Notes on a designed binder for MOB1A

Our target today is human MOB kinase activator-like 1A, or MOB1A, a small adaptor protein that binds and helps activate kinases of the Hippo pathway. The chain may be one domain of the full protein. The binder is a 66-residue miniprotein: two helices, then a short stretch of strands and loops.

Target sequence: MSLFGLGRNQKTFRPKKSAPSGSKGAQLRKHIDATLGSGNLREAVRLPPGEDANEWLAVNTVDFFNQVNLLYGTLTEFCTPDNCPTMTAGPKYEYRWADGVQIKKPIEVSAPKYVEYLMDWIETQLDDETLFPQRLGAPFPQNFKDVVKTIFKRLFRVYAHIYHSHFQKIVSLKEEAHLNTCFKHFILFTHEFGLIDKKELAPLQELIESIISPY

Starting binder sequence: PLSDREQLYYILMNFFGGNPTPEEYERIERMLDRWDEEYGNDDSSSSSKLEPLGDDDDNADVYVRQ

Structure prediction before any mutation:
Amino acid sequence: MSLFGLGRNQKTFRPKKSAPSGSKGAQLRKHIDATLGSGNLREAVRLPPGEDANEWLAVNTVDFFNQVNLLYGTLTEFCTPDNCPTMTAGPKYEYRWADGVQIKKPIEVSAPKYVEYLMDWIETQLDDETLFPQRLGAPFPQNFKDVVKTIFKRLFRVYAHIYHSHFQKIVSLKEEAHLNTCFKHFILFTHEFGLIDKKELAPLQELIESIISPY
Amino acid sequence: PLSDREQLYYILMNFFGGNPTPEEYERIERMLDRWDEEYGNDDSSSSSKLEPLGDDDDNADVYVRQ
């Protein structure tokens, strides 16, 4: 048993399954893989010519969910209710959990519980055929962009928590290059499609400006 | 152990490939200075209160300490 592998294979640390072979999602994933291999993240996020914007949003939503899930999975031993009794992004920002169904009024929870609720909630969204249809020709809902925006702003909160509360651990694990690359990709994508309101981005405004600004 | 500023500096250096240009060094310094102002000015333990972010005070899921 490798000490590297155990912390990453927790039950909440499970990537969402890929789209079926031959589907539009699988075709778009091949495009993502090819453009990321080139190292040009700005090109990798752009809607490929002739492709449907909702299909592009859908396949990328799965990828960014998987990236955040895997990144946070390296921290599950260190992000505990004892050292993270609330979900925060630095000294100014606190996040409270609600899903609008079982938990309608936001509740204060520990960071690990927040991330657990969030990842479970996102998986439920991605598995809902009425929100993320797998069948060819099935329409996306009229409010699909709003569904995607809610997912992305909540994923951002995980990045904000990691950067503010766990970057000492990230550096000690030698994961800073991976974290930075994932976050750059995430920010470039969400900026390209206007997925996160500026007020939500405030906790990492400085890092975000370094990514988006030409220099 | 590294201070918070030193750790953020290391992360930002990594963003620029570990060998920033003079302009990128200046940007890093400005970002760190803004970070220090944000954390350094937040030490008033008796006066800081969490306020809901946005228009929906009863249903806010983000709170900001002023």

The site has three parts. One is a helical surface around the target's Y163, H164 and F167, running on to N180 and K184. Next to it is an acidic patch, E206 and E209, leading to the chain's end at Y215. The third is an exposed strand, K92 to R96, with R154 and R157 nearby. At the start, the binder's helix 1 lay on the first part and helix 2 reached the second, while the binder's strand 2 paired with the target's strand.

Everything here, structures and outcomes alike, was computed; the changes in binding are predictions that nobody has measured. Each round was compared with the best design so far, which I'll call the baseline.

1. We began on helix 2. Introduce the substitution E38R and what you got was essentially no shift in predicted binding, so the baseline stayed. E38 had rested against the target's K92. R38 instead reached the acidic patch, with a modelled salt bridge to E206, contact with Q205 and a hydrogen bond to the backbone of A202. Opposite charges suit each other there, but on this baseline the new contacts brought no predicted gain.

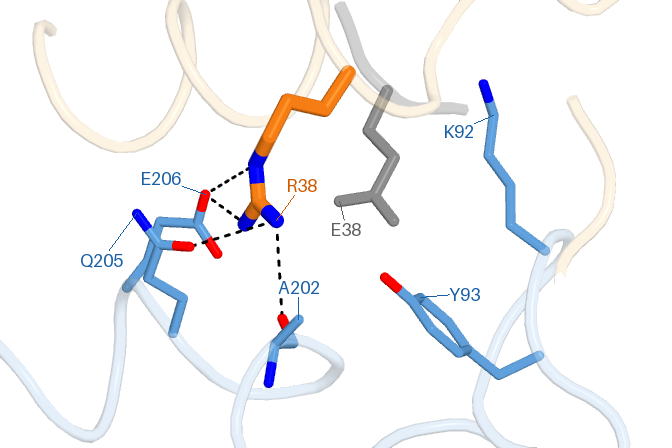
Close-up of E38R with the target's K92, Y93, A202, Q205 and E206; the old side chain is gray, the new one orange and the target's residues blue. Here and below, any dashes link polar atoms that lie close in one sampled model; a bond that most other predictions lack is treated as absent in the text.

2. The next round combined D4F and F15Y on helix 1, E24W on helix 2 and A60I in a loop. Probably, this set left the binder holding the target less tightly, and the baseline stayed. Before, D4 touched F167, and F15 sat among N180, K184, L207 and I211; E24 and A60 only grazed the target. The model could not place the new version reliably, so its contacts can't tell us which substitution did the harm.

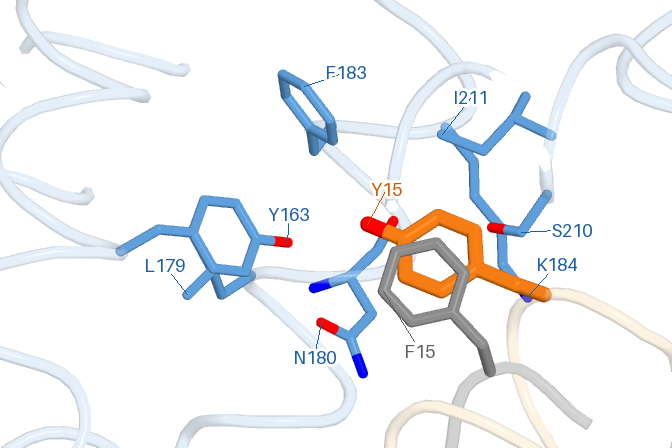
Close-up of F15Y, with the variant laid onto the earlier design's pose, beside the target's Y163, L179, N180, F183, K184, S210 and I211.

3. Then came Y10L and N14L on helix 1, with D43A and S46P in the loop after helix 2. On this prediction, the four together would make binding plainly stronger, and they became the new baseline. Y10 and N14 had each contacted E176 and made a hydrogen bond, Y10 to E176 and N14 to N180. Both leucines now lay against F167. Perhaps L10's nonpolar surface suited that aromatic ring better. Residues 43 and 46 had no steady contact before or after, and the round can't divide the credit.

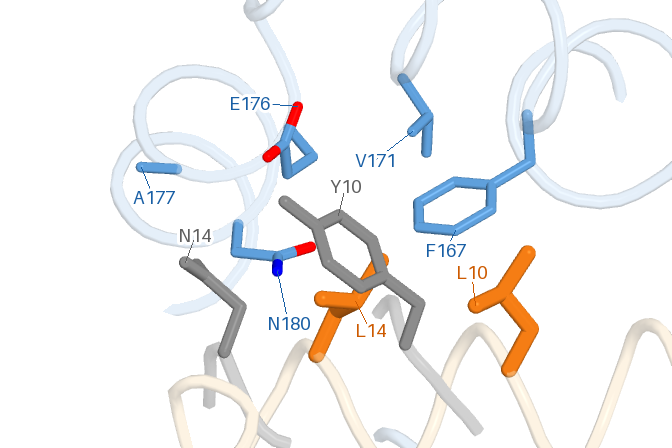
Close-up of N14L and Y10L with the target's F167, V171, E176, A177 and N180.

4. Summary line: D58E, in the loop before strand 2, and predicted binding to the target. Direction: none to speak of. The baseline stayed. D58 had no steady contact, and E58 merely grazed the target's P106. The substitution kept the negative charge and lengthened the side chain, which may be why so little changed.

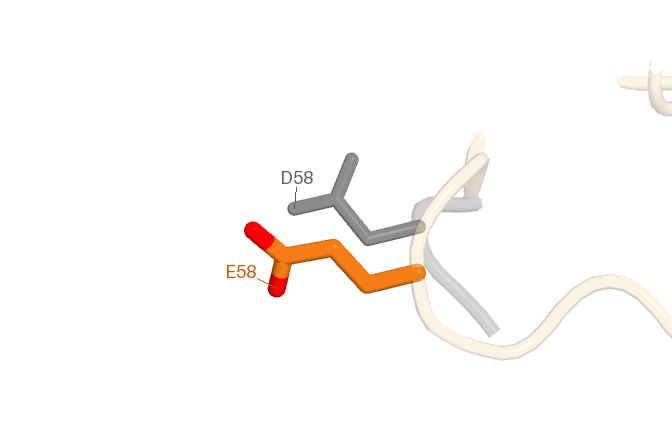
Close-up of D58E, where no target residue is close enough to be drawn.

5. This round took R27E, M31L and E38R on helix 2, plus N59D in the loop. If you made all four in this binder, predicted binding went up, and by a large margin; they were carried forward. R27 had bonded to the backbone of E209, S213 and P214, whereas E27 kept only a contact with Y215. L31 held the same neighbors as M31: E206, E209 and S210. R38 again paired with E206, and D59 still only grazed P106. R38's charge suits the acidic patch, but E38R alone had done little on the earlier baseline, so the gain belongs to the set.

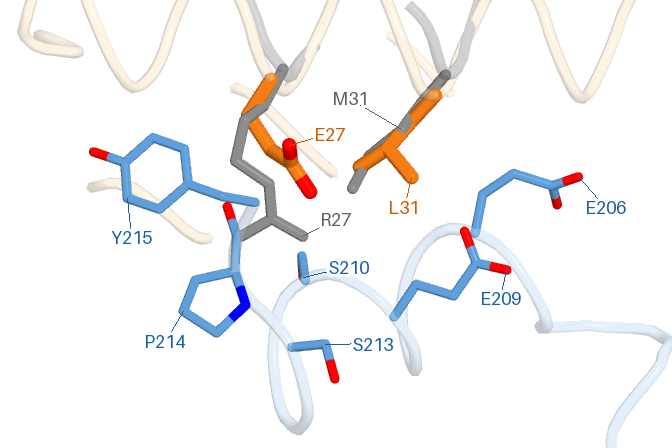
Close-up of R27E and M31L with the target's E206, E209, S210, S213, P214 and Y215.

6. The entry for R34K, on helix 2, listed its effect on predicted binding as null, or near enough, and the baseline stayed. R34 had a salt bridge with the target's E209, and K34 kept it. A positive charge was present either way, which probably explains the tie.

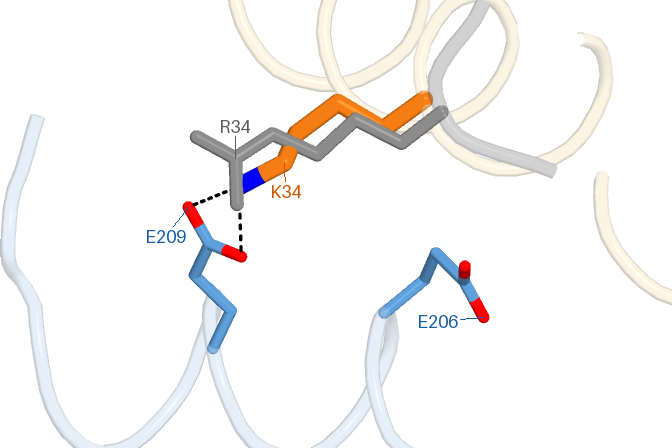
Close-up of R34K with the target's E206 and E209.

7. Four lysines went in together: Q7K on helix 1, and L31K, R34K and R38K on helix 2. Introduce them and what you got was a steep decline in predicted binding; none was kept. Q7 had bonded to Q168 and to the backbone of Y163 and H164, and K7 only brushed past. K31 gained a salt bridge with E209 but put a charge where a nonpolar side chain had been. K38 kept its pairing with E206 but lost R38's other contacts. R34K had looked neutral alone, so suspicion falls on the other three, though nothing separates them.

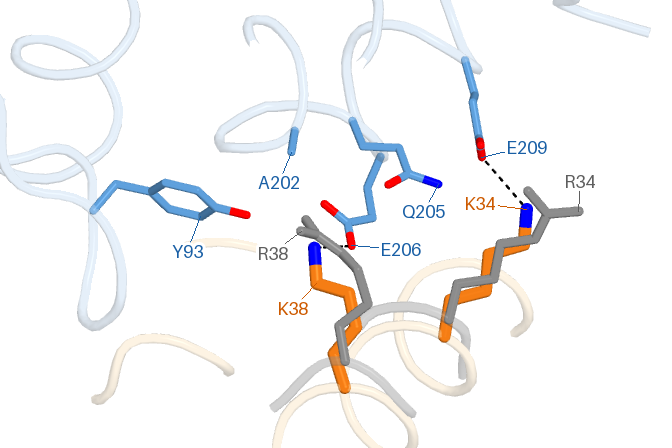
Close-up of R38K and R34K with the target's Y93, A202, Q205, E206 and E209.

8. Probably, L14S on helix 1 left the binder holding the target about as tightly, and the baseline stayed. L14 had lain against F167, and S14 hydrogen-bonded to N180 instead. One nonpolar contact was exchanged for a polar one, and the two may roughly have balanced.

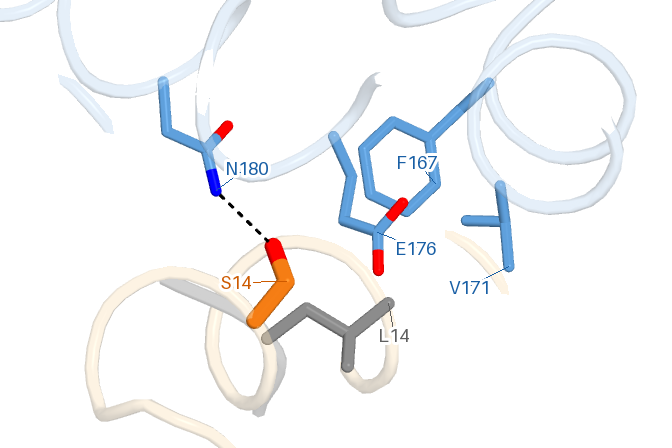
Close-up of L14S with the target's F167, V171, E176 and N180.

9. Next were L10I on helix 1, Y39G at the end of helix 2, D61Q in the loop and Y63E on strand 2. On this prediction, the set would make binding far weaker, so the baseline stayed. The binder also shifted on the target. D61 had held R154 and R157 by salt bridges and joined R96 through its backbone; Q61 only grazed E94. E63 lost Y63's backbone pairing with E94, and I10 and G39 touched less than before. A neutral glutamine can't replace aspartate's charge beside two arginines, a likely part of the loss but not a proven one.

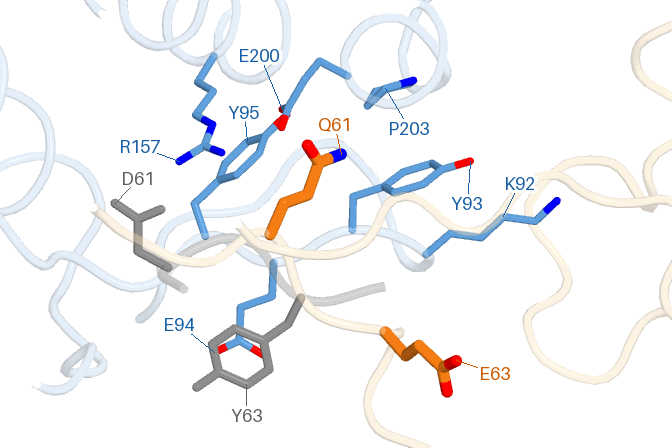
Close-up of D61Q and Y63E, with the old binder laid onto the new pose, beside the target's K92, Y93, E94, Y95, R157, E200 and P203.

10. Summary line: R30I, on helix 2, and predicted binding to the target. Direction: flat, more or less. The baseline stayed. R30 had only grazed E209 and S213, and I30 had no steady contact at all. With so little to lose, a small effect is unsurprising.

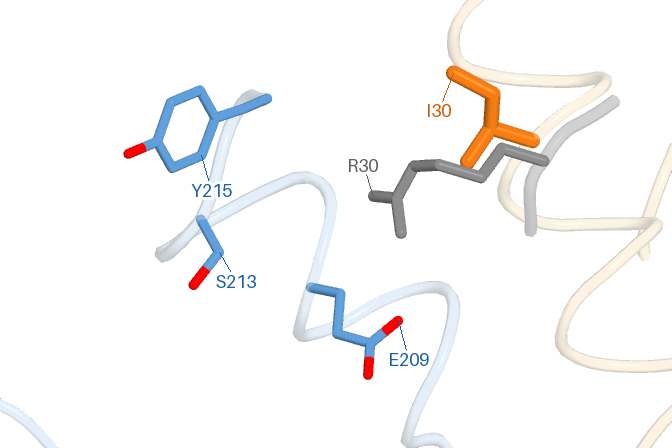
Close-up of R30I with the target's E209, S213 and Y215.

11. If you made Q7N on helix 1, predicted binding went up, clearly, and N7 joined the baseline. Q7 had bonded to Q168 and to the backbone of Y163 and H164. The shorter N7 kept only the bond to the backbone of Y163. By contact count this looks like a loss, so the contacts don't explain the gain.

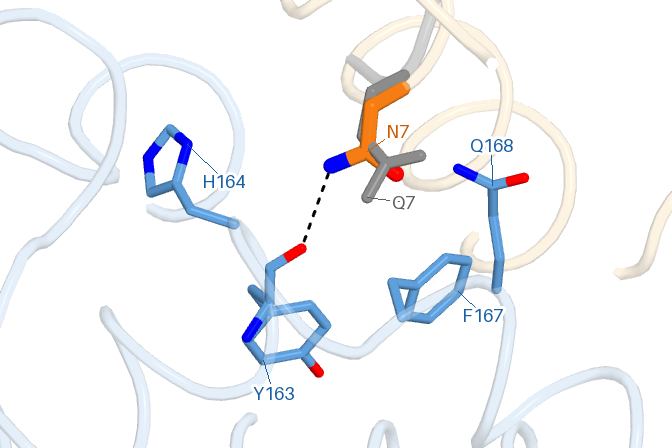
Close-up of Q7N with the target's Y163, H164, F167 and Q168.

12. D58E returned on the newer baseline. The entry listed its effect on predicted binding as null, or close to it, and D58 stayed. D58 had grazed K153, while E58 formed a hydrogen bond to K105 through its own backbone. That extra bond brought no visible benefit.

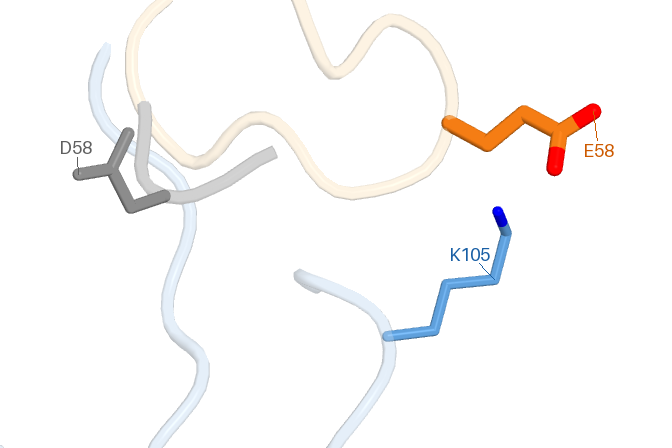
Close-up of D58E, with the old binder laid onto the new pose, beside the target's K105.

13. R34K was also repeated. Introduce it here and what you got was, again, almost no shift in predicted binding, and R34 stayed. Both side chains made the salt bridge with E209, so the conserved charge remains the likely reason.

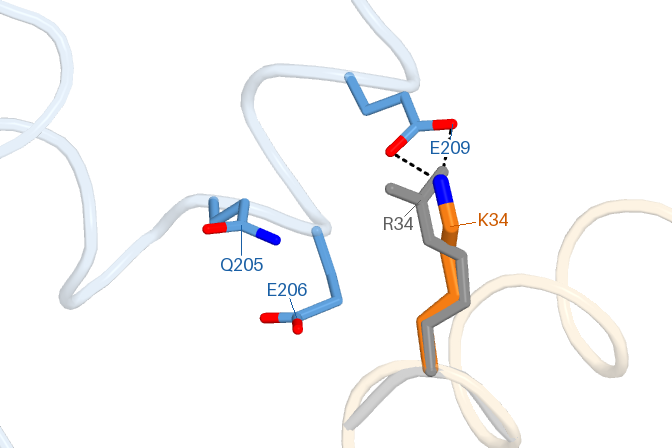
Close-up of R34K with the target's Q205, E206 and E209.

14. This round brought L10Y on helix 1, E27R and L31M on helix 2, and L53F in a loop. Probably, the set left the binder holding the target far less tightly, and the baseline stayed. Y10 only grazed F167, where L10 had lain against it. R27 recovered its bonds to the backbone of E209, S213 and P214, yet the prediction still fell. M31 lost its contact with E209, and F53 stayed on K199 just as L53 had. The weaker fit at F167 may have contributed.

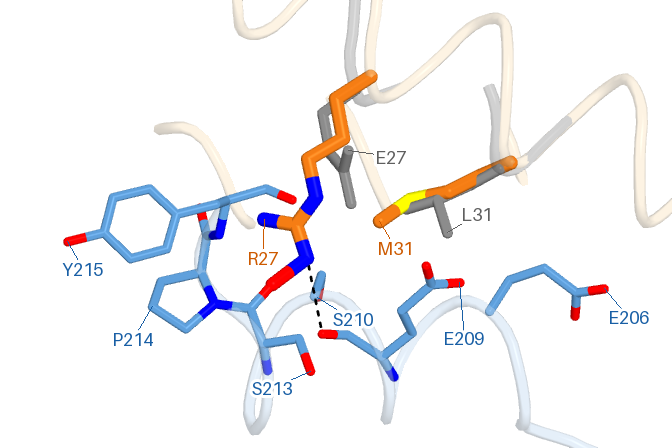
Close-up of E27R and L31M with the target's E206, E209, S210, S213, P214 and Y215.

15. Then E27T and R30A on helix 2, D59S in the loop and Y63W on strand 2. On this prediction, the four together would make binding no different, give or take, and the baseline stayed. A30 gave up R30's salt bridge with E209, and T27 barely reached Y215. S59 removed a negative charge that had sat near the target's E200. W63 kept the backbone pairing with E94 and the contact with R96, perhaps because one flat aromatic ring replaced another. Gains and losses could be hidden inside this tie.

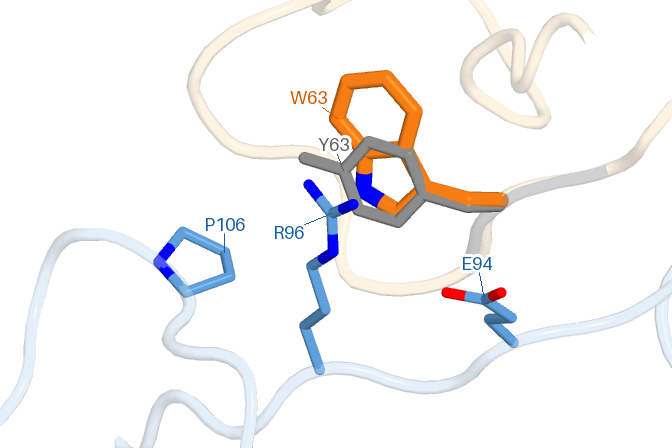
Close-up of Y63W with the target's E94, R96 and P106.

16. Summary line: N7Q, L10A and L14R on helix 1 with E26N on helix 2, and predicted binding to the target. Direction: sharply downward. The baseline stayed. Q7 regained its bond to the backbone of H164, and R14 formed a salt bridge with E176, but neither rescued the set. A10 only grazed F167, and N26 lost a faint touch on Y215. Alanine's small side chain offers F167 less surface, which may be part of the cost.

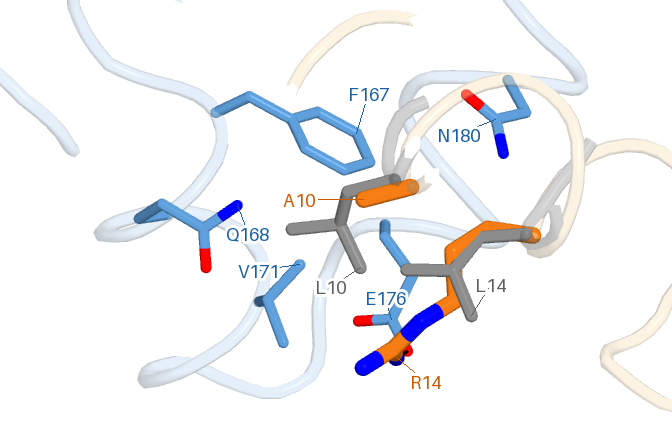
Close-up of L14R and L10A with the target's F167, Q168, V171, E176 and N180.

17. If you made E27Y on helix 2, predicted binding stayed put, or nearly so, and E27 was retained. E27 had only touched Y215. Y27 added contact with S210 and hydrogen bonds to the backbone of E209 and S213. Those extra contacts brought no predicted gain, and the model doesn't show why.

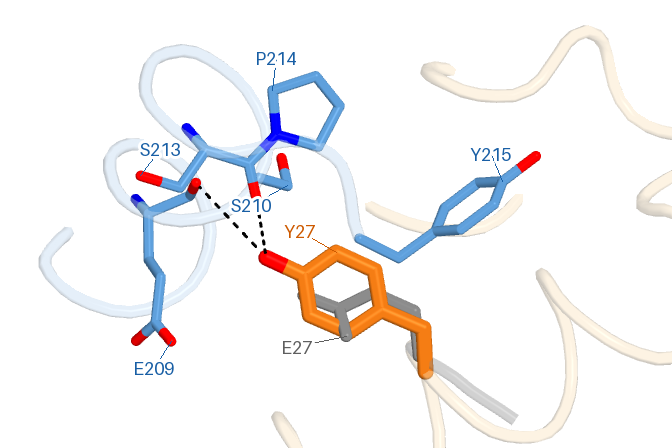
Close-up of E27Y with the target's E209, S210, S213, P214 and Y215.

18. F15Y on helix 1, R38K on helix 2, D59E in the loop and V62T on strand 2 came together. The entry listed their effect on predicted binding as unfavorable, and the baseline stayed. Y15 lost F15's contact with K184, K38 kept its salt bridge with E206, and E59 had no steady contact. T62 even gained hydrogen bonds to R157 and E200. Tyrosine's added polar group may suit F15's largely nonpolar surroundings poorly, but the round can't isolate it.

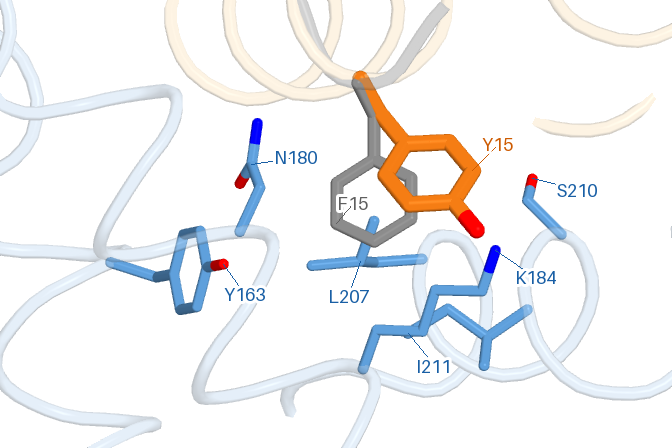
Close-up of F15Y with the target's Y163, N180, K184, L207, S210 and I211.

So the best design overall was the one from round 11, predicted to bind far better than the start. It carried Q7N, Y10L, N14L, R27E, M31L, E38R, D43A, S46P and N59D.

Final binder sequence: PLSDRENLYLILMLFFGGNPTPEEYEEIERLLDRWDERYGNDASSPSSKLEPLGDDDDDADVYVRQ

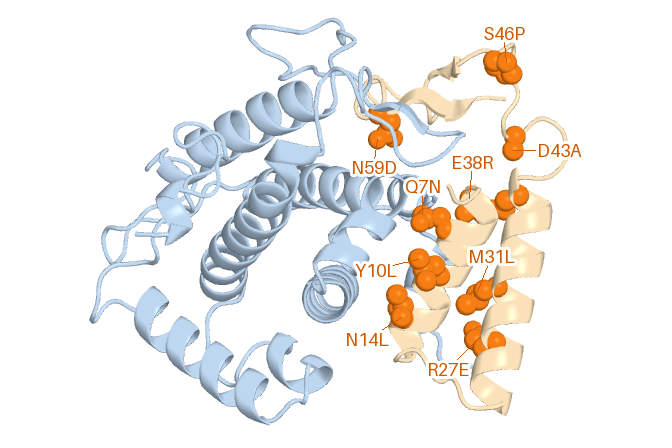
The whole final complex, with the target pale blue, the binder pale orange, and the side chains that differ from the start shown as orange spheres.

What does this target want from a binder? On helix 1, the predictions favored leucine at position 10, against F167; isoleucine, tyrosine and alanine all appeared in losing sets. Position 14 was more forgiving, since serine did about as well as leucine. Asparagine at 7 was the one gain seen from a single substitution. Phenylalanine at 15 is worth keeping, as tyrosine sat in two losing sets.

On helix 2, the acidic patch favors positive charge at 34, where arginine and lysine were equivalent. Arginine at 38 belonged to the largest gain, and lysine there appeared only in losing sets. Leucine at 31 is the safer choice over lysine or methionine, though neither was tested alone. Positions 27 and 30 tolerated change.

Along the strand, keep D61 near R154 and R157, and an aromatic residue at 63, where tryptophan passed and glutamate sat in a losing set. Above all, avoid trading nonpolar contacts for charge merely to gain a salt bridge, and don't judge a substitution by how many contacts it adds: several added bonds here without any predicted benefit.